# Mutating a nanobody against a MIP18 family-like protein

The starting design is a 125-residue nanobody, modelled against a MIP18 family-like domain-containing protein from Planctomycetota.

Target sequence: MALSQDMVLEKLKNVIDPELFVNIVDLGLIYEIEVDADNPTTENQAEPQTEAVAGEDETPVEGSCVKIDMTMTSPACPAGPQLIAGAKKEVGSLEGVGAVEVKIVLDPPWTPDRMTEDAKDQLGIF

Starting nanobody: QVQLQESGGGLVQAGGSLRLSCAASGRFSSLITMGWFRQAPGKEREFVATILWSIGLTYYTDSVKGRFTISRDNAKNTVYLQMNSLKPDDTAVYYCAAVVITRDPEGEKVRVKYWGQGTQVTVSS

Computed backbone of the complex, before any changes:
């Protein structure tokens, strides 16, 4: 079963914002999902690099790397660490996932218009 | 049980201002949103403005942007709607609404939406 962005998105629906009690996907907090094949680096360099980027120091990553750009409903929202941890836990549980990276992106700012109709209904906005 | 008490409605000339208030009372675990809807005779109830309680973020329907301002007093569980530059088309019954988390008899958290009784705003030309 190939890992897809849709599978990642479905898992992220299990992550609930503790202030609004709505999942982060329906709140529109997910800006981007990138699913990379494992082992993304293939070097053809004949010469060794001096302390080249240690970004790939032979970390034995089995499976795909999933990169998630996630925003907050407000720059001052205290829930960030909890949501990051929840996203990593949920997405990391998928078969085929070797690593999960979550990046908080505050630009562009989140707006309520990013919410699904279901989220708006739950929050009493419409 | 949560109760919403609106006040501040009345009759005003076009171009005038009114300030509505709505206080939430009763038992709940969390206040999620408070906001305002309005309904003119023979029309559907329409959204006016809301505030997400914990973060203070506001949202307005297009027809009131720049004229209406929603604000809150966290300590009093009270939301306000400052209505400036009022037009005859703003005439309606204005309803306060709140979304809360409360507990059912089994102790489970549930989301409940409450409505106030409404307050009349009339803008004469």
């Amino acid at each position: 079963m190939a890992l897809s962005q849709d599978m990642v998105l479905e898992k992220l629906k299990n992550v609930i914002d503790p202030e609004l009690f709505v999942n982060i996907v329906d709140l529109g907090l997910i800006y981007e999902i990138e699913v990379d094949a494992d082992n993304p680096t293939t070097e053809n360099q004949a010469e060794p690099q001096t302390e080249a980027v240690a970004g790939e120091d032979e970390t034995p990553v089995e499976g795909s790397c999933v990169k998630i750009d996630m925003t907050m409903t407000s720059p001052a929202c205290p829930a960030g660490p909890q949501l990051i941890a929840g996203a990593k836990k949920e997405v990391g549980s998928l078969e085929g996932v070797g690593a999960v990276e979550v990046k908080i992106v505050l630009d562009p700012p989140w707006t309520p218009d990013r919410m699904t109709e279901d989220a708006k209904d739950q929050l009493g906005i419409f | 049980q949560v109760q919403l008490q609106e006040s501040g409605g009345g009759l005003v000339q076009a171009g005038g201002s009114l300030r509505l208030s709505c206080a939430a009372s009763g038992r709940f675990s969390s206040l999620i949103t408070m906001g305002w809807f309005r309904q003119a005779p023979g029309k559907e109830r329409e959204f006016v403005a809301t505030i997400l309680w914990s973060i203070g973020l506001t949202y307005y329907t297009d027809s009131v942007k720049g004229r209406f301002t929603i604000s809150r007093d966290n300590a009093k569980n009270t939301v306000y709607l400052q209505m400036n530059s009022l037009k005859p088309d703003d005439t309606a019954v204005y309803y306060c609404a709140a979304v809360v988390i409360t507990r059912d008899p089994e102790g489970e958290k549930v989301r409940v939406k409450y409505w106030g009784q409404g307050t009349q705003v009339t803008v004469s030309s």

Numbering runs sequentially along each chain, with no antibody scheme, and residues are the nanobody's unless labelled as the target's. Every structure and effect here comes from prediction, with no binding measured.

The nanobody spans the target's loop at E19 to F21 and its tail, Q122 to F126. In CDR1, I32 meets target F21 and T33 hydrogen-bonds to target L123. CDR2 reaches target E19, L20, W110, P112, D113 and I125, while CDR3 contacts target L20, F21, Q122 and L123. Framework residues F37 and F47 rest against target F126 and I125, respectively.

Each mutant is compared with the parent sequence, the best design up to that point.

## L57->I, Y59->F and K109->P

In CDR2, L57 lies against target W110 and P112, while Y59 contacts target P112, D113 and I125 and hydrogen-bonds to that aspartate. K109, in CDR3, grazes target F21.

Together, the mutations are predicted to strengthen binding, and this becomes the parent sequence. I57 keeps target W110, and F59 sits among target P112, M115 and I125. P109 only brushes target F21, which R111 now also leans on. The bond to target D113 seems dispensable, and proline may stiffen CDR3, but no single mutation can be credited.

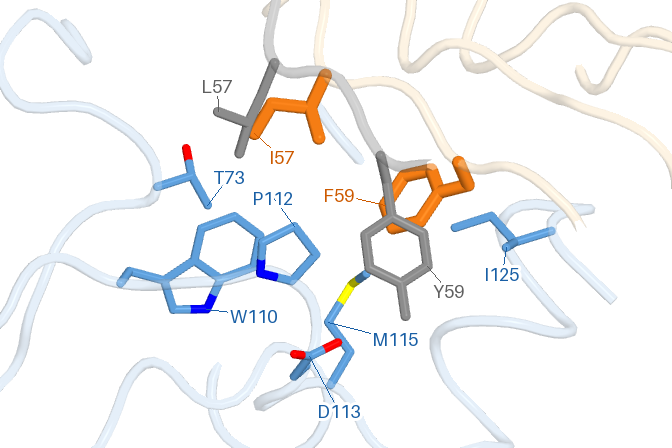
Y59->F and L57->I near target W110, P112, D113, M115 and I125, with old side chains gray, new ones orange and target residues blue. Each close-up shows one of several predicted models, with close polar atoms joined by dashes; the text follows the consensus of the predictions, so the two can differ.

## T33->I and R111->Q

T33, in CDR1, touches target L123 and hydrogen-bonds to its backbone. R111, in CDR3, bonds to the backbones of target L20, F21 and Q122.

Predicted binding weakens sharply, and the parent stays. The model cannot place this mutant reliably. Isoleucine has no hydroxyl and glutamine lacks arginine's reach and charge, so either may remove an anchor.

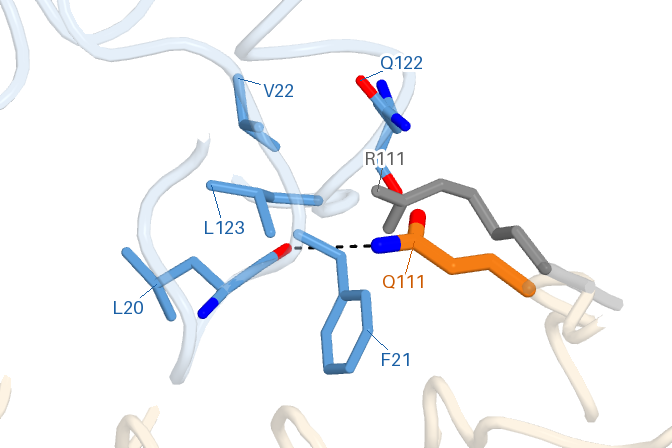
R111->Q with target L20, F21, V22, Q122 and L123.

## T33->V and I101->V

This mutant replaces T33, the partner of target L123, and shortens I101, a CDR3 residue resting on target F21.

The pair is predicted to weaken binding and is dropped. V101 still reaches target F21, but V33 scarcely meets target L123, and F47 loses target I125. Valine is shaped like threonine, so the missing hydroxyl is a plausible cause, though V101 may contribute.

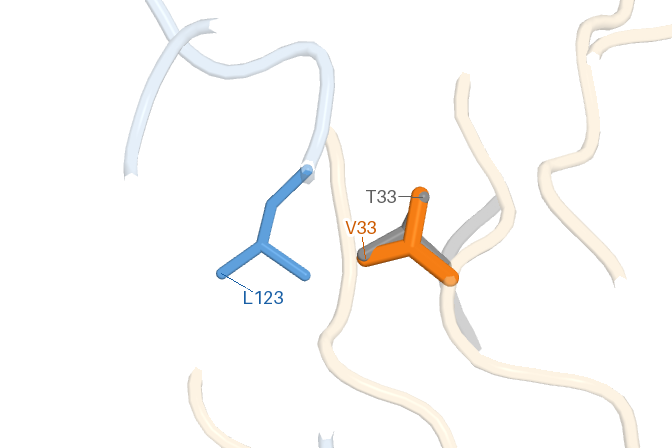
T33->V beside target L123.

## S30->G and F59->G

S30, in CDR1, skims target F21. F59 covers target P112, M115 and I125 from CDR2.

A large loss of binding is predicted, so neither glycine is kept. Both lack steady contact with the target, and F47 slips off target I125. Removing the ring probably costs more, since it leaves a hydrophobic patch uncovered, although glycines can also loosen loops.

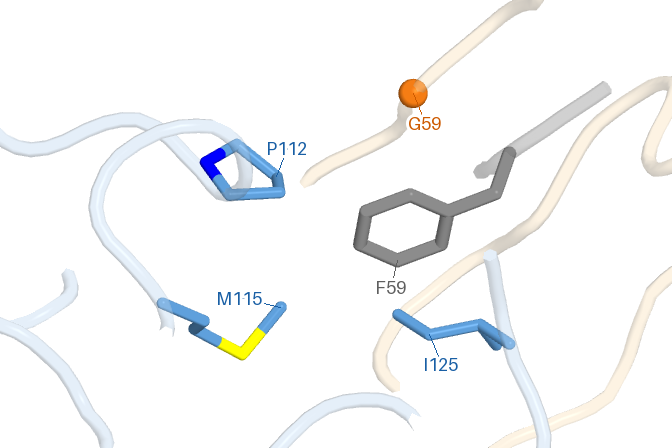
F59->G with target P112, M115 and I125.

## T50->F, I57->W and I101->V

In the parent, CDR2's T50 and I57 touch target I125 and W110, respectively, and I101 touches target F21.

This combination is expected to weaken binding and is set aside. F50 contacts target G124 and I125, W57 moves to target T111 and P112, and V101 stays on target F21. R111 gains a hydrogen bond to target Q122 but loses those to the backbones of target L20 and Q122. The larger rings may push the nanobody out of register.

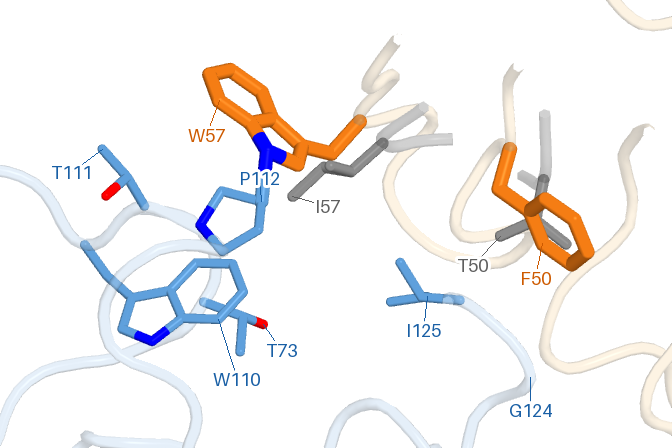
I57->W and T50->F near target W110, T111, P112, G124 and I125.

## T50->Y, I57->L and R111->Y

Tyrosines replace T50, which meets target I125, and R111, which bonds to the backbones of target L20, F21 and Q122. I57, against target W110, returns to leucine.

The mutant is predicted to weaken binding greatly, leaving the parent unchanged. No trustworthy pose emerges. Leucine at 57 fitted the starting design, so crowding at 50 and the loss of arginine are likelier explanations.

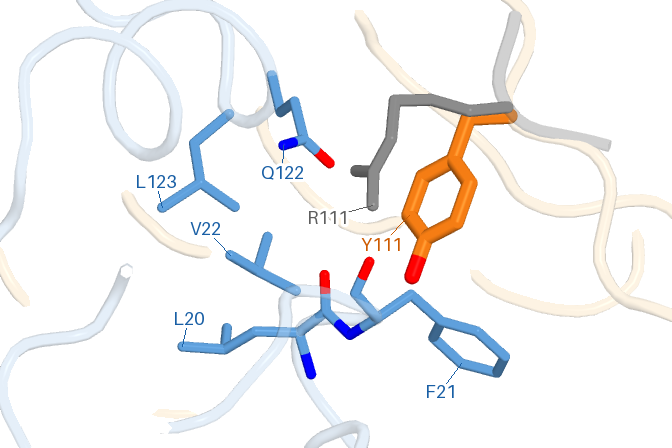
R111->Y overlaid on the parent's pose, with target L20, F21, V22, Q122 and L123.

## T33->F and I101->F

Phenylalanine goes into CDR1 at T33, which bonds to target L123, and into CDR3 at I101, next to target F21.

Binding weakens in the prediction, and the mutant is discarded. F33 reaches target L20, L123, I125 and F126 without making a hydrogen bond, and F101 keeps target F21. The nanobody shifts, with CDR2 picking up target S74 and P78 while F59 leaves target P112. Apparently the added bulk fits only by disturbing other contacts.

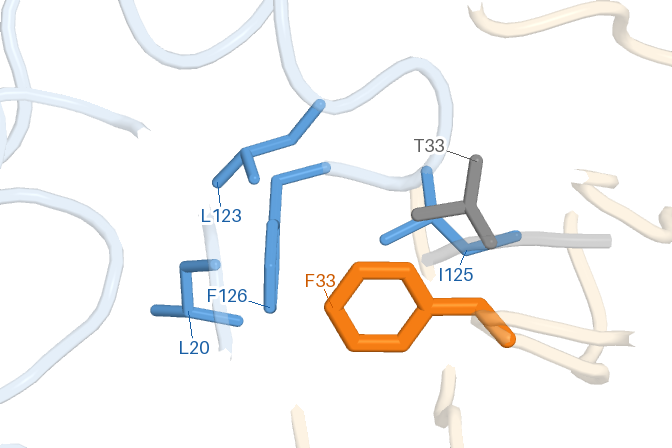
T33->F with target L20, L123, I125 and F126.

## F59->M, I101->N and R111->Y

F59 sits against target P112, M115 and I125, and I101 against target F21. R111 ties together the backbones of target L20, F21 and Q122.

The model predicts much weaker binding, so the parent stands. M59 holds target P112 and I125, but polar N101 hardly reaches target F21. Y111 lies along target F21 and Q122 and bonds only to the backbone of target L20. A lone hydroxyl probably cannot replace arginine's fan of hydrogen-bond donors, and the thinner hydrophobic packing may add to the loss.

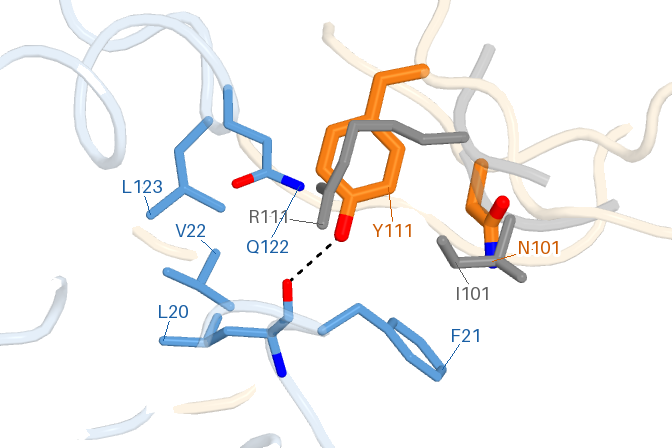
R111->Y and I101->N near target L20, F21, V22, Q122 and L123.

## L52->I and I55->L

Both mutations exchange isomers in CDR2. L52 currently contacts target L123, and I55 grazes target E19 and T73.

The exchange is predicted to strengthen binding and gives a new parent sequence. I52 lightly touches target L20 and I125, L55 brushes target L20 and T73, and I32 loses target L20. These contacts do not explain the gain, though altered branching might suit the loop's shape.

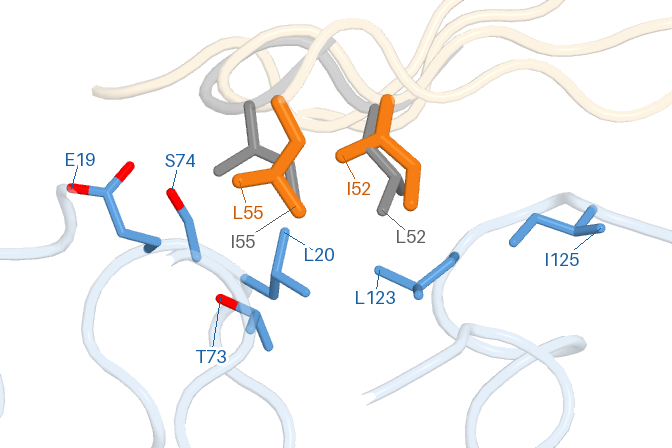
L52->I and I55->L with target E19, L20, T73, S74, L123 and I125.

## S30->A, I52->R and I57->L

S30 has slight contact with target F21, as does I52 with target L20 and I125. I57 now rests on target P112.

Predicted binding drops steeply, and none of these is carried forward. The model finds no dependable placement. Arginine is the main suspect, since it brings a long, charged side chain to a hydrophobic spot, but it is not tested alone.

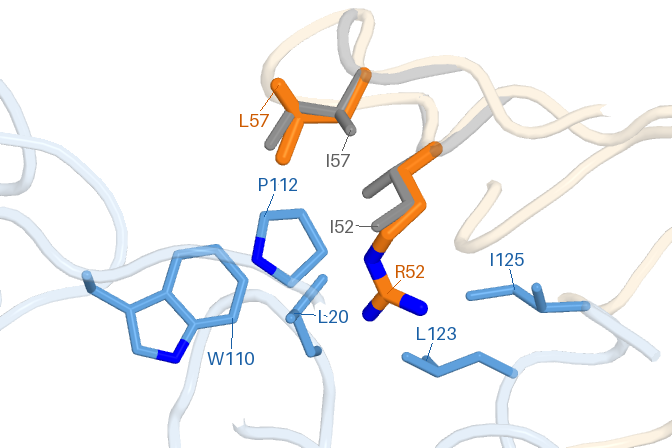
I52->R and I57->L overlaid on the parent's pose, near target L20, W110, P112, L123 and I125.

## V99->T

V99, in CDR3, sits just within reach of target Q122, L123 and G124.

This single mutation is predicted to strengthen binding and joins the parent sequence. T99 settles against target L123, I32 contacts target L20 and L123, and T50 gains a hydrogen bond to the backbone of target I125. Threonine keeps valine's shape, and its polarity may better suit the nearby target backbone. No hydrogen bond from T99 to the target appears, so the benefit may be indirect.

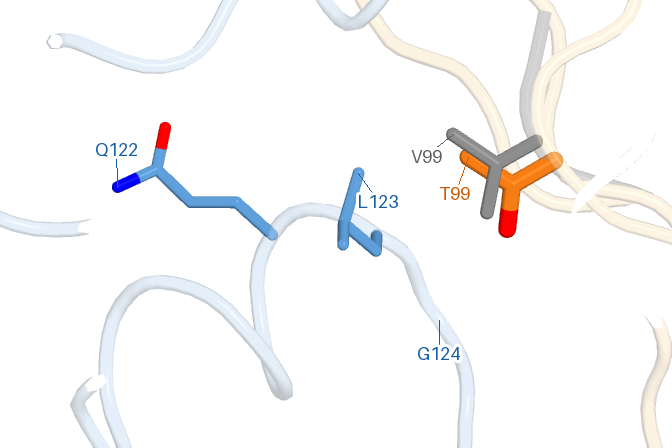
V99->T beside target Q122, L123 and G124.

## F59->Y and R111->L

F59 lies on target P112 and I125. R111 runs along target Q122 and bonds to the backbones of target F21 and Q122.

Far weaker binding is predicted, and the parent is retained. The nanobody docks differently, with Y59 at target F21 and L111 at target W110. Leucine's side chain cannot hydrogen-bond, which may leave the original orientation without an anchor.

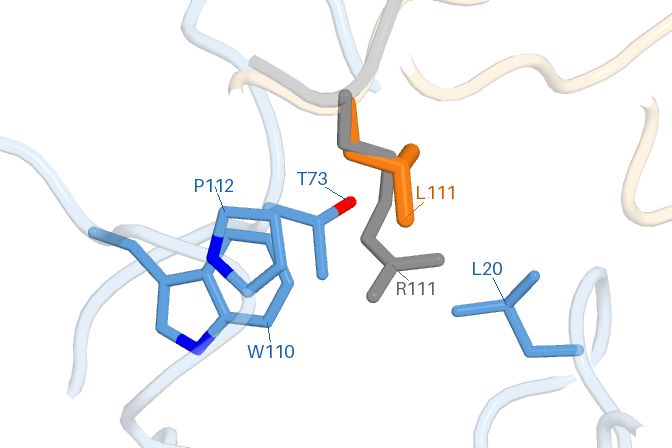
R111->L, with the parent overlaid on the mutant's pose, near target L20, T73, W110 and P112.

## T50->W

T50, in CDR2, touches target I125 and now bonds to its backbone.

Tryptophan alone is predicted to weaken binding severely and is not kept. W50 contacts target G124 and I125, but the backbone bond is gone. I32 leaves target L123 and P109 leaves target F21, and new hydrogen bonds from S54 and T99 do not compensate. Together with the phenylalanine and tyrosine mutants, this suggests that position 50 has little room for a ring.

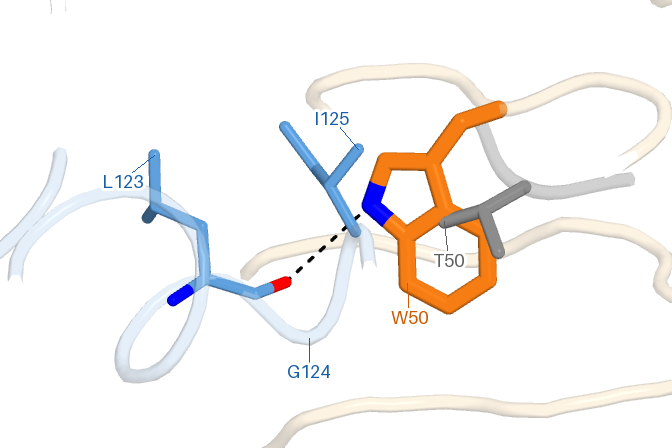
T50->W with target L123, G124 and I125.

## F59->Y

Here the only mutation adds a hydroxyl to F59, the CDR2 ring against target P112 and I125.

Predicted binding is essentially unchanged, so the parent keeps phenylalanine. Y59 contacts target I125 and F126, and either ring appears to serve. That points to R111->L as the main problem in the earlier pair.

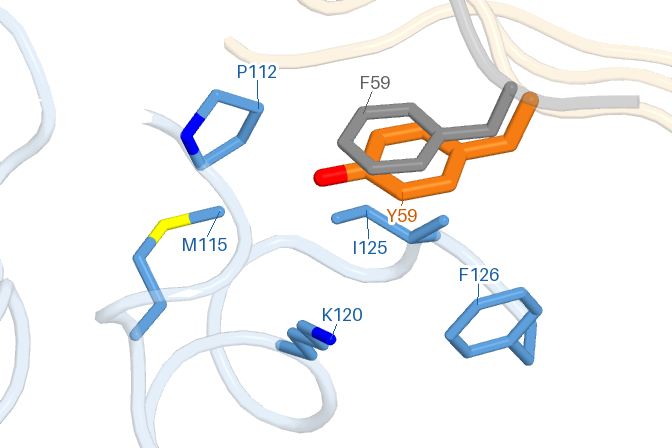
F59->Y near target P112, M115, K120, I125 and F126.

## K113->S

K113, in CDR3, makes glancing contact with target G124 and F126.

Serine is predicted to weaken binding and is not adopted. S113 has no lasting target contact, T50 loses its bond to target I125, and I32 and I57 lose target L123 and W110, respectively. Lysine may help position the target's tail through its length or charge.

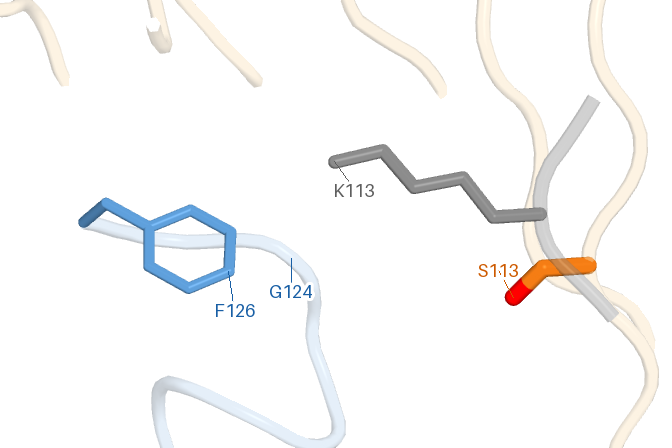
K113->S with target G124 and F126.

## The best design

The best design carries L52->I, I55->L, L57->I, Y59->F, V99->T and K109->P. It is predicted to bind far more strongly than the start, with a confidently modelled interface.

Final sequence: QVQLQESGGGLVQAGGSLRLSCAASGRFSSLITMGWFRQAPGKEREFVATIIWSLGITFYTDSVKGRFTISRDNAKNTVYLQMNSLKPDDTAVYYCAATVITRDPEGEPVRVKYWGQGTQVTVSS

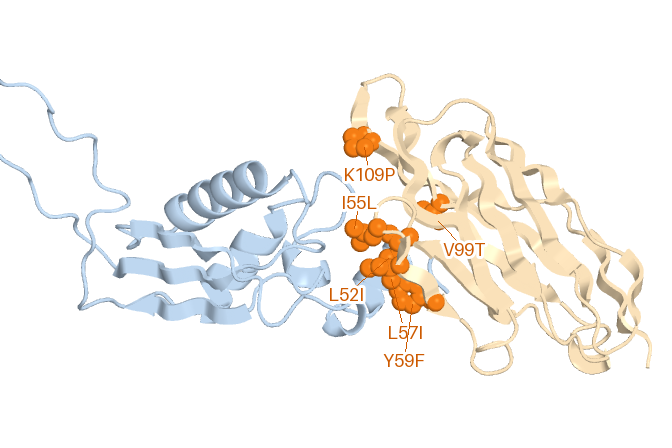
The final complex, with the target pale blue, the nanobody pale orange and side chains that differ from the start as orange spheres.

## What this target wants

The predictions favor polar anchors on the target's backbone: threonine at 33 for target L123, threonine at 50 for target I125, and arginine at 111 for target F21 and Q122. Threonine also suits position 99, and lysine is preferred to serine at 113. The evidence at 33 and 111 comes from combined mutations.

Around these anchors, the favored side chains are hydrophobic. I32 meets target L20 and L123, I101 and P109 meet target F21, and F37 and F47 meet target F126. CDR2 does well with aliphatic residues at 52, 55 and 57, and phenylalanine or tyrosine at 59 over target I125.

The predictions argue against rings at 33 or 50 and against replacing R111. More tentatively, they disfavor charge at 52, glycine at 59 and polarity at 101. Modest changes of shape and polarity fare better here than added bulk.